Researcher: The binder covers a surface of the Ylxp-like protein from Heliobacteriaceae made mostly of strands, with both hydrophobic and acidic side chains.

The target sequence is: MSVGYSEVSLRIHGVDSLKGKRRVLKSIVERLRGKFNISVAEVDQHDLWQASVIGLAVVSNDRTHIRQVLDAAVRQIEGSGEVDVVAVDTEVF

The starting helical minibinder is: SRFKRYIHILEAPIDALEDLVKKTGDEAYKEALEYIEKALEELKELIADASEDDEEVNKQAQEIVIEAMKVFMDVKENN

Folding the sequences together gives this model.
């Protein structure tokens, strides 16, 4: 069994408050949890309204599947239109 | 830090299970939540006085995380 973990750094458009940011992130997180069998949460930059870091985790005995799921989840985030993905840092162990 | 990443990985399923327990009251989600909360405590104790360079502690931390994540994914798949 292996765990794959991606930290996804985001820039968030069109928000001017932490409340606006949390609404955008909640939508993204709920869609990811609904579409993928992954663990997802904001893990850093909680106090910034234009930025965030999202942690994604998946467990499997198939490392290829791990990478495929994490890549698909990142592409789902990119497709939201409300955020830009600035960086992705991935570890599998 | 890699130790901080392990903490983040376990905090996410705790948040998700807290929400599922609130919405459903399902005993399986409660049991998984209790397991992962204990795993997070064990992880924090393991790393509290350890160097980030300690490969044996790092291996043990990874095993705690892997087992907790298996519990989380199993309960989601079977409920």
């Amino acid at each position: 069994m292996s765990v794959g973990y991606s930290e996804v750094s985001l820039r968030i458009h069109g928000v001017d408050s932490l409340k606006g940011k949390r609404r955008v992130l909640k939508s993204i997180v709920e869609r990811l949890r609904g579409k993928f069998n992954i663990s997802v949460a904001e893990v850093d930059q909680h106090d910034l309204w234009q930025a965030s870091v999202i942690g994604l985790a998946v467990v499997s005995n198939d490392r290829t599947h791990i990478r495929q799921v994490l890549d698909a989840a990142v592409r789902q985030i990119e497709g939201s239109g409300e955020v830009d993905v600035v960086a992705v840092d991935t570890e599998v162990f | 830090s890699r130790f901080k990443r392990y903490i983040h990985i376990l905090e996410a399923p705790i948040d998700a299970l807290e929400d599922l327990v609130k919405k459903t009251g399902d005993e399986a989600y409660k049991e998984a939540l209790e397991y992962i909360e204990k795993a997070l405590e064990e992880l924090k104790e393991l790393i509290a006085d350890a160097s980030e360079d300690d490969e044996e502690v790092n291996k043990q931390a990874q095993e705690i995380v892997i087992e907790a994540m298996k519990v989380f994914m199993d309960v989601k798949e079977n409920n």

Modeller: The structures and binding outcomes here are all computed predictions, not measurements. The binder's first helix lies against target Tyr5, Val43 and Phe93, while its third spans target Phe93, Val3, Val59 and Asn37. Each mutant is built on and compared with the working design, the best so far.

Researcher: Does the binder mutation Ile66Tyr give the target a stronger partner?

Modeller: No, a far weaker one is predicted. In the third helix, Ile66 touches target Met1, Val3 and Phe93. Tyrosine trades Phe93 for target Val59, suggesting that the larger ring fits differently.

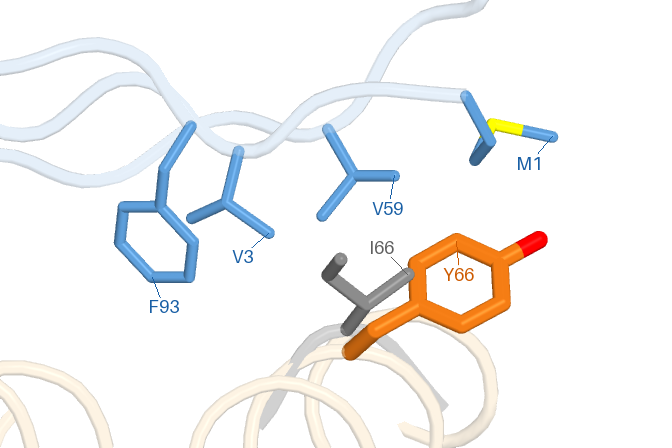
Ile66Tyr, with the old side chain gray, the new one orange, and target Met1, Val3, Val59 and Phe93 blue. The close-ups each come from a single predicted structure, whose polar contacts are dashed; the text goes by what most predictions agree on, which may be fewer bonds.

Researcher: Does Tyr29Phe+Asp49Gly weaken or strengthen binding?

Modeller: Neither; predicted binding is steady. These positions, in the second helix and a loop, make no lasting target contact before or after. Binder Glu77 loses its hydrogen bond to target Asn37 at no apparent cost.

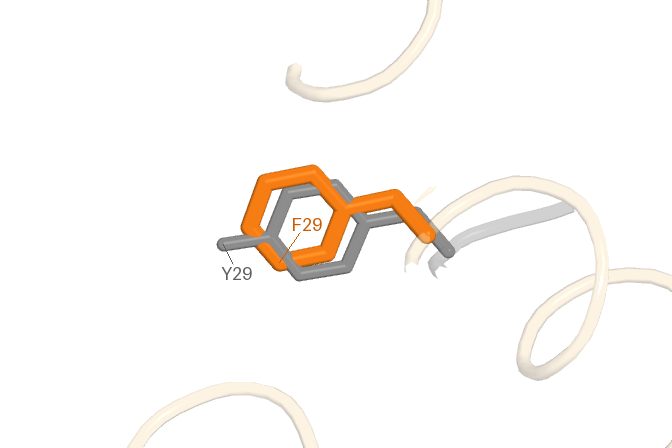
Tyr29Phe, with no target residue near enough to draw.

Researcher: Does His8Arg tend to improve or spoil binding?

Modeller: It improves predicted binding and enters the working design. In the first helix, histidine rests against target Val43. Arginine keeps that contact and adds salt bridges to target Glu7 and Asp44, so its length and positive charge probably suit this acidic patch.

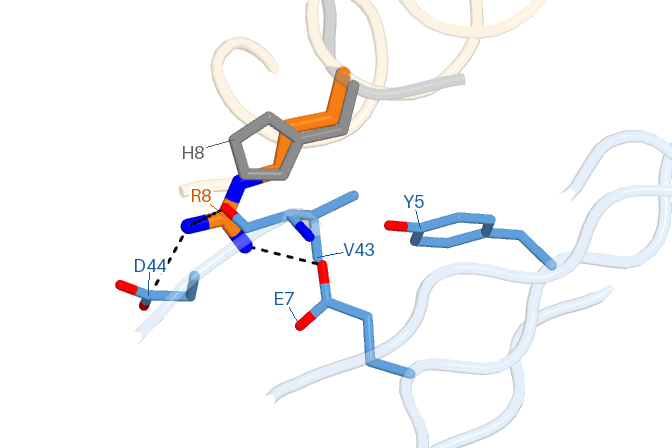
His8Arg with target Tyr5, Glu7, Val43 and Asp44.

Researcher: Is Gln62Lys+Glu77Tyr a stronger partner?

Modeller: No, it is modelled as much weaker. Position 62 still meets target Phe93, and 77 still only grazes target Asn37. However, binder Ile66 loses target Met1 and Phe93. That may be the damage, though neither mutation can be blamed alone.

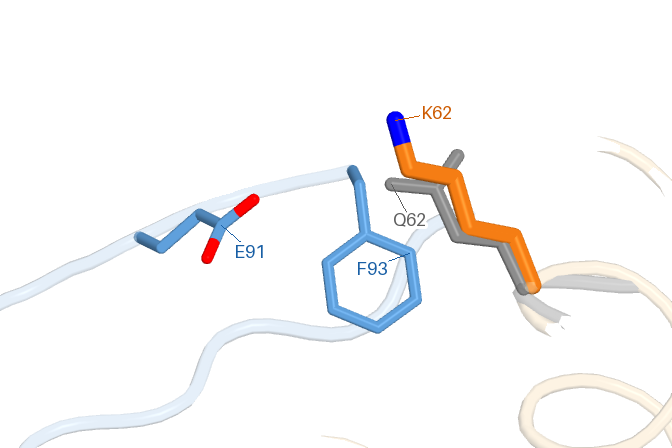
Gln62Lys beside target Glu91 and Phe93.

Researcher: Does Ile66Met weaken or strengthen binding?

Modeller: It sharply weakens predicted binding. Methionine retains target Met1 and Val3 but, like tyrosine, loses Phe93. Being hydrophobic is apparently not enough here.

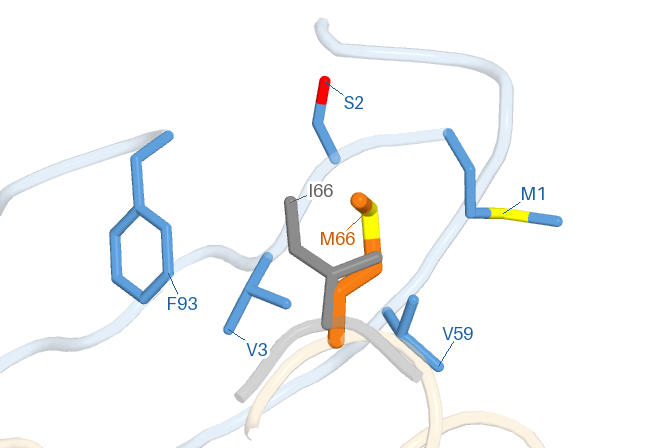
Ile66Met among target Met1, Val3, Val59 and Phe93.

Researcher: Would Ala16Thr improve or spoil binding?

Modeller: It seems to do neither in the prediction. Alanine has no stable target contact and threonine merely brushes target Arg33, so the working design keeps alanine.

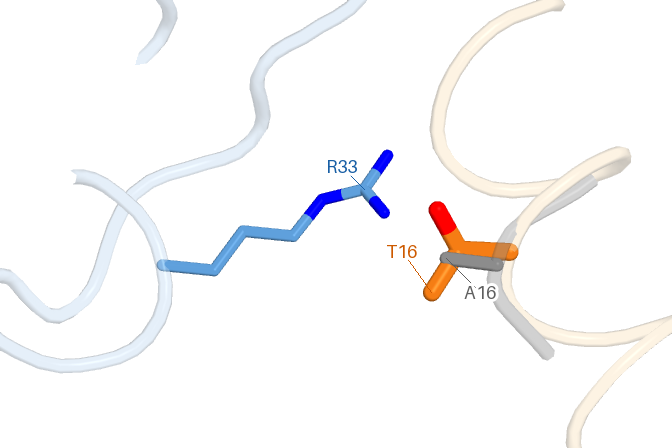
Ala16Thr near target Arg33.

Researcher: Could you check whether Arg5Lys+Ile9Val makes a stronger partner?

Modeller: A weaker one is expected. Both first-helix positions still touch target Tyr5. But of arginine's salt bridges to target Glu7, Asp89 and Glu91, lysine keeps only Asp89, and valine loses isoleucine's contact with target Phe93. Either shortened side chain could be responsible.

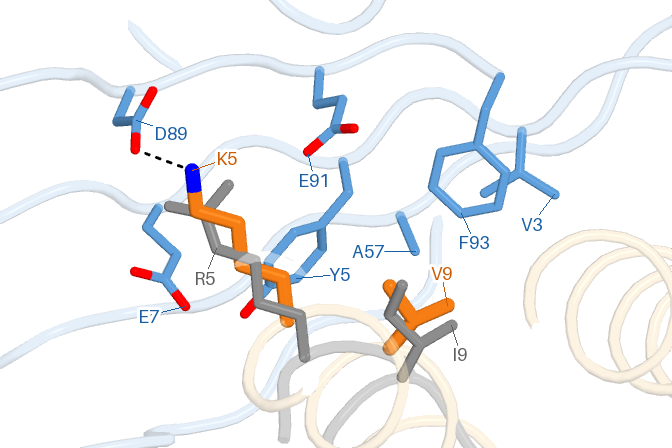
Arg5Lys+Ile9Val with target Tyr5, Glu7, Asp89, Glu91 and Phe93.

Researcher: Is binding weakened or strengthened by Arg8Phe+Lys76His?

Modeller: Greatly weakened, the prediction says. Phenylalanine lies against target Tyr5, Ala41, Val43 and Gly55 but cannot form arginine's salt bridges. Histidine loses lysine's hydrogen bond to the backbone of target Ile38. The added packing apparently fails to replace these polar contacts, though the two effects cannot be separated.

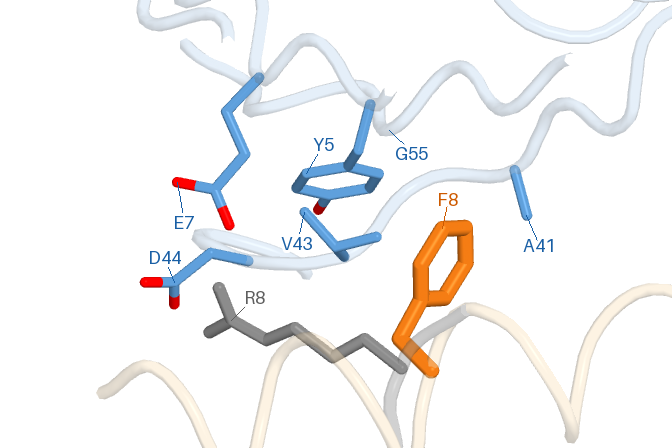
Arg8Phe with target Tyr5, Glu7, Ala41, Val43, Asp44 and Gly55.

Researcher: Does Ile66Pro tend to improve or spoil binding?

Modeller: Neither, as modelled, although proline often disrupts helices. It gives up target Met1 but holds Val3 and Phe93. Since tyrosine and methionine both lose Phe93, that contact looks like the important one. Isoleucine stays.

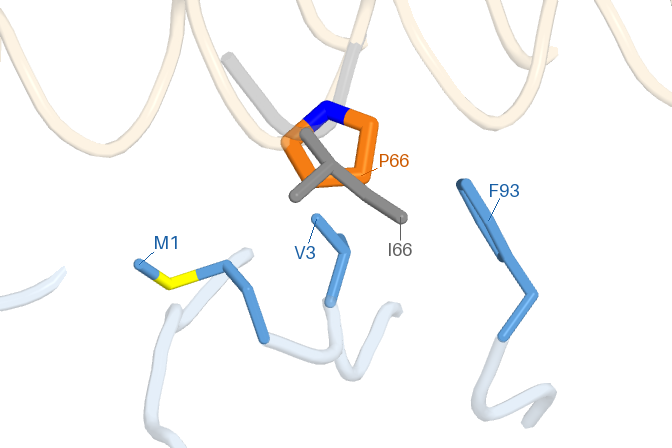
Ile66Pro beside target Met1, Val3 and Phe93.

Researcher: Does Met69His give the target a stronger partner?

Modeller: No, a weaker one is predicted. This third-helix methionine lies on target Val3 and Val59. Histidine touches both, plus target Ala57, but its polar ring probably suits this hydrophobic patch poorly.

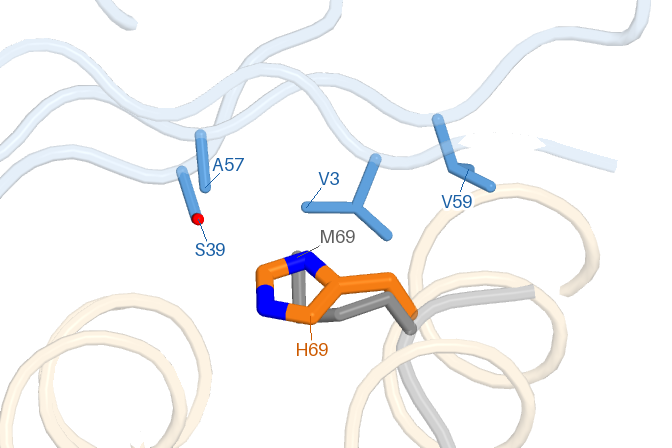
Met69His with target Val3, Ser39, Ala57 and Val59.

Researcher: Does Ile9Gly weaken or strengthen binding?

Modeller: It weakens computed binding a great deal. Isoleucine sits against target Tyr5 and Phe93, whereas glycine only skims target Tyr5 and Ala57. Removing the side chain probably leaves a gap and may loosen the helix.

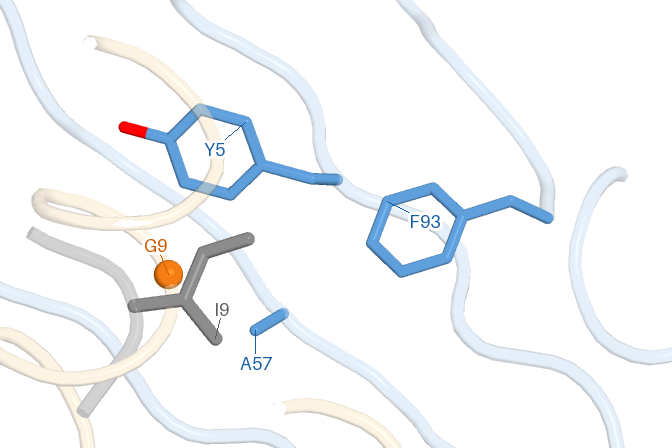
Ile9Gly near target Tyr5, Ala57 and Phe93.

Researcher: Would Ile66Met+Lys70Phe improve or spoil binding?

Modeller: It is predicted to spoil it badly. Position 70 touches target Met1 either way, while methionine at 66 again loses target Phe93. Ile66Met alone fares similarly, so phenylalanine offers no evident rescue.

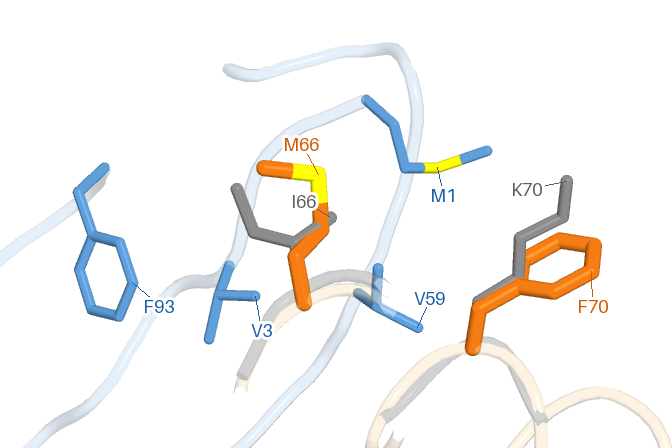
Ile66Met+Lys70Phe with target Met1, Val3, Val59 and Phe93.

Researcher: Is Ala12Thr+Met73Ser a stronger partner?

Modeller: Yes, it is modelled as stronger, and both mutations join Arg8 in the working design. Alanine hardly reaches the target, whereas threonine hydrogen-bonds to target Ser39 and nestles against Val40, Ala41 and Gly55. At 73, serine exchanges methionine's packing on target Asn37, Ile38, Ser39 and Val59 for a hydrogen bond to Asn37. Binder Pro13 and Asp15 also gain contacts. Small hydroxyl side chains may suit this partly polar region, but neither mutation earns the credit alone.

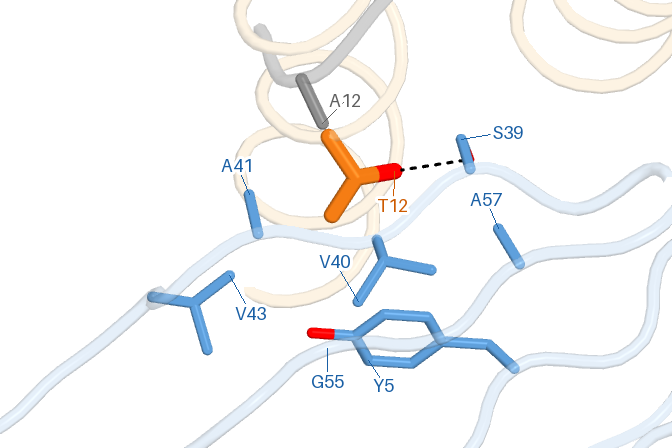
Ala12Thr with target Ser39, Val40, Ala41 and Gly55.

Researcher: Does Pro13Ala weaken or strengthen binding?

Modeller: Neither; predicted binding holds. Proline rests on target Ser39 and alanine scarcely reaches it, suggesting that this contact contributes little. Proline stays.

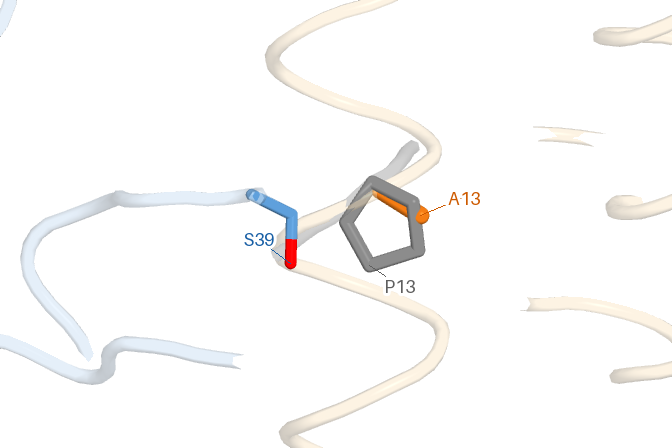
Pro13Ala beside target Ser39.

Researcher: Does Phe72Met tend to improve or spoil binding?

Modeller: It is expected to do neither. Phenylalanine contacts target Ile38 and Ser39, while methionine just grazes Ser39. Binder Thr12 also loses its hydrogen bond, so that bond may be dispensable, or offset by new packing elsewhere. Phenylalanine stays.

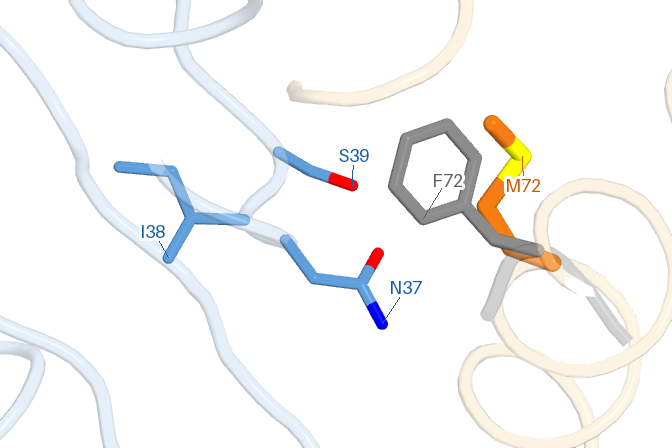
Phe72Met with target Asn37, Ile38 and Ser39.

Researcher: Does Arg5Trp give the target a stronger partner?

Modeller: No, an equivalent one is predicted. Arginine's salt bridges to target Asp89 and Glu91 disappear, but tryptophan spreads across target Tyr5, Glu7, Asp89 and Glu91. Broad packing may make up for the lost charge. The working design keeps arginine.

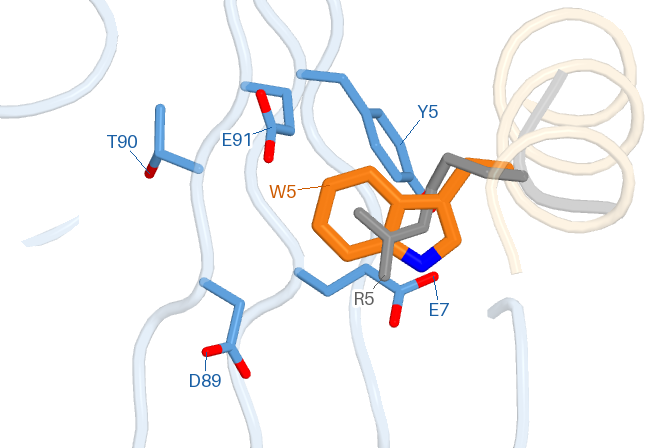
Arg5Trp with target Tyr5, Glu7, Asp89 and Glu91.

Researcher: Is binding weakened or strengthened by Asp15Gln?

Modeller: It is steady in the prediction. Glutamine keeps aspartate's contact with target Ala41 but loses the salt bridge to target Arg33, which therefore seems inessential. Aspartate stays.

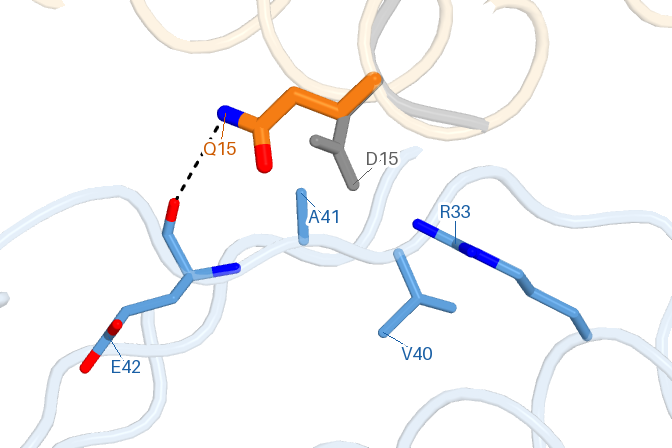
Asp15Gln near target Arg33, Val40, Ala41 and Glu42.

Researcher: Would Met69Leu improve or spoil binding?

Modeller: Neither, as computed. Leucine covers target Val3, Ala57 and Val59 just as methionine now does, consistent with a preference for nonpolar side chains here. Methionine stays.

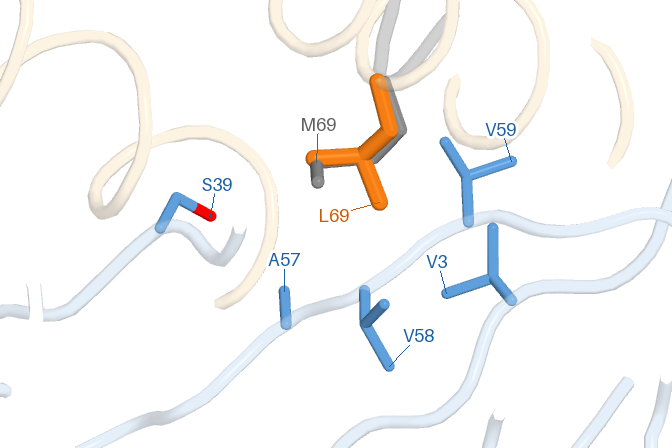
Met69Leu with target Val3, Ala57 and Val59.

Researcher: Is Gln62Val a stronger partner?

Modeller: No, a weaker one is predicted. Valine, like glutamine, touches target Phe93, but binder Ile66 loses that ring and picks up target Met1. The mutant containing Gln62Lys loses the same contact, so glutamine may help keep Ile66 in place.

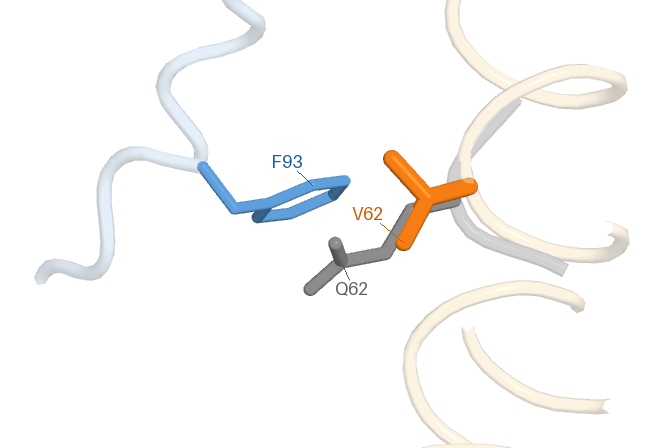
Gln62Val beside target Phe93.

Researcher: Which design is best overall?

Modeller: His8Arg+Ala12Thr+Met73Ser, which has a confidently modelled interface and is predicted to bind far better than the start.

Its sequence is: SRFKRYIRILETPIDALEDLVKKTGDEAYKEALEYIEKALEELKELIADASEDDEEVNKQAQEIVIEAMKVFSDVKENN

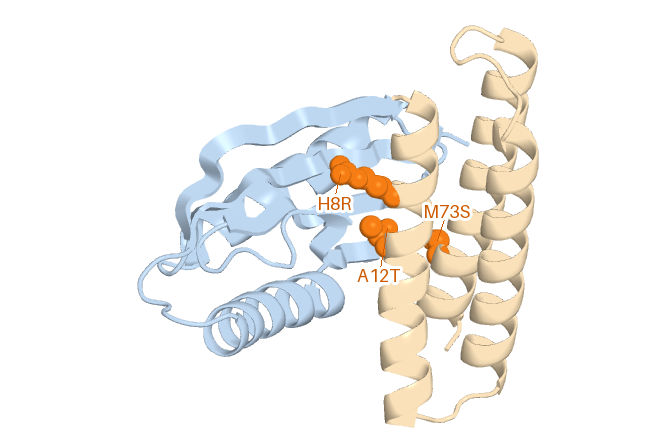
The final complex, with the target pale blue, the binder pale orange and the side chains changed from the start as orange spheres.

Researcher: What does this target want from a binder?

Modeller: The predictions favor a hydrophobic centre with well-placed polar partners around it. Binder Ile9 should cover target Tyr5 and Phe93. Position 66 needs a compact side chain, isoleucine or proline, that holds target Val3 and Phe93, preferably with binder Gln62 nearby. Position 69 takes methionine or leucine against target Val3, Ala57 and Val59.

Around that centre, they favor arginine at 8 for target Glu7 and Asp44, and arginine or tryptophan at 5 for target Tyr5, Asp89 and Glu91. Binder Thr12 and Ser73 are favored as a pair, facing target Ser39 and Asn37.

They argue against glycine at 9, tyrosine or methionine at 66, histidine at 69 and valine at 62, and against the pairs Arg5Lys+Ile9Val, Arg8Phe+Lys76His and Gln62Lys+Glu77Tyr. Above all, avoid pulling position 9 or 66 off target Phe93: every mutant that does so has weaker predicted binding.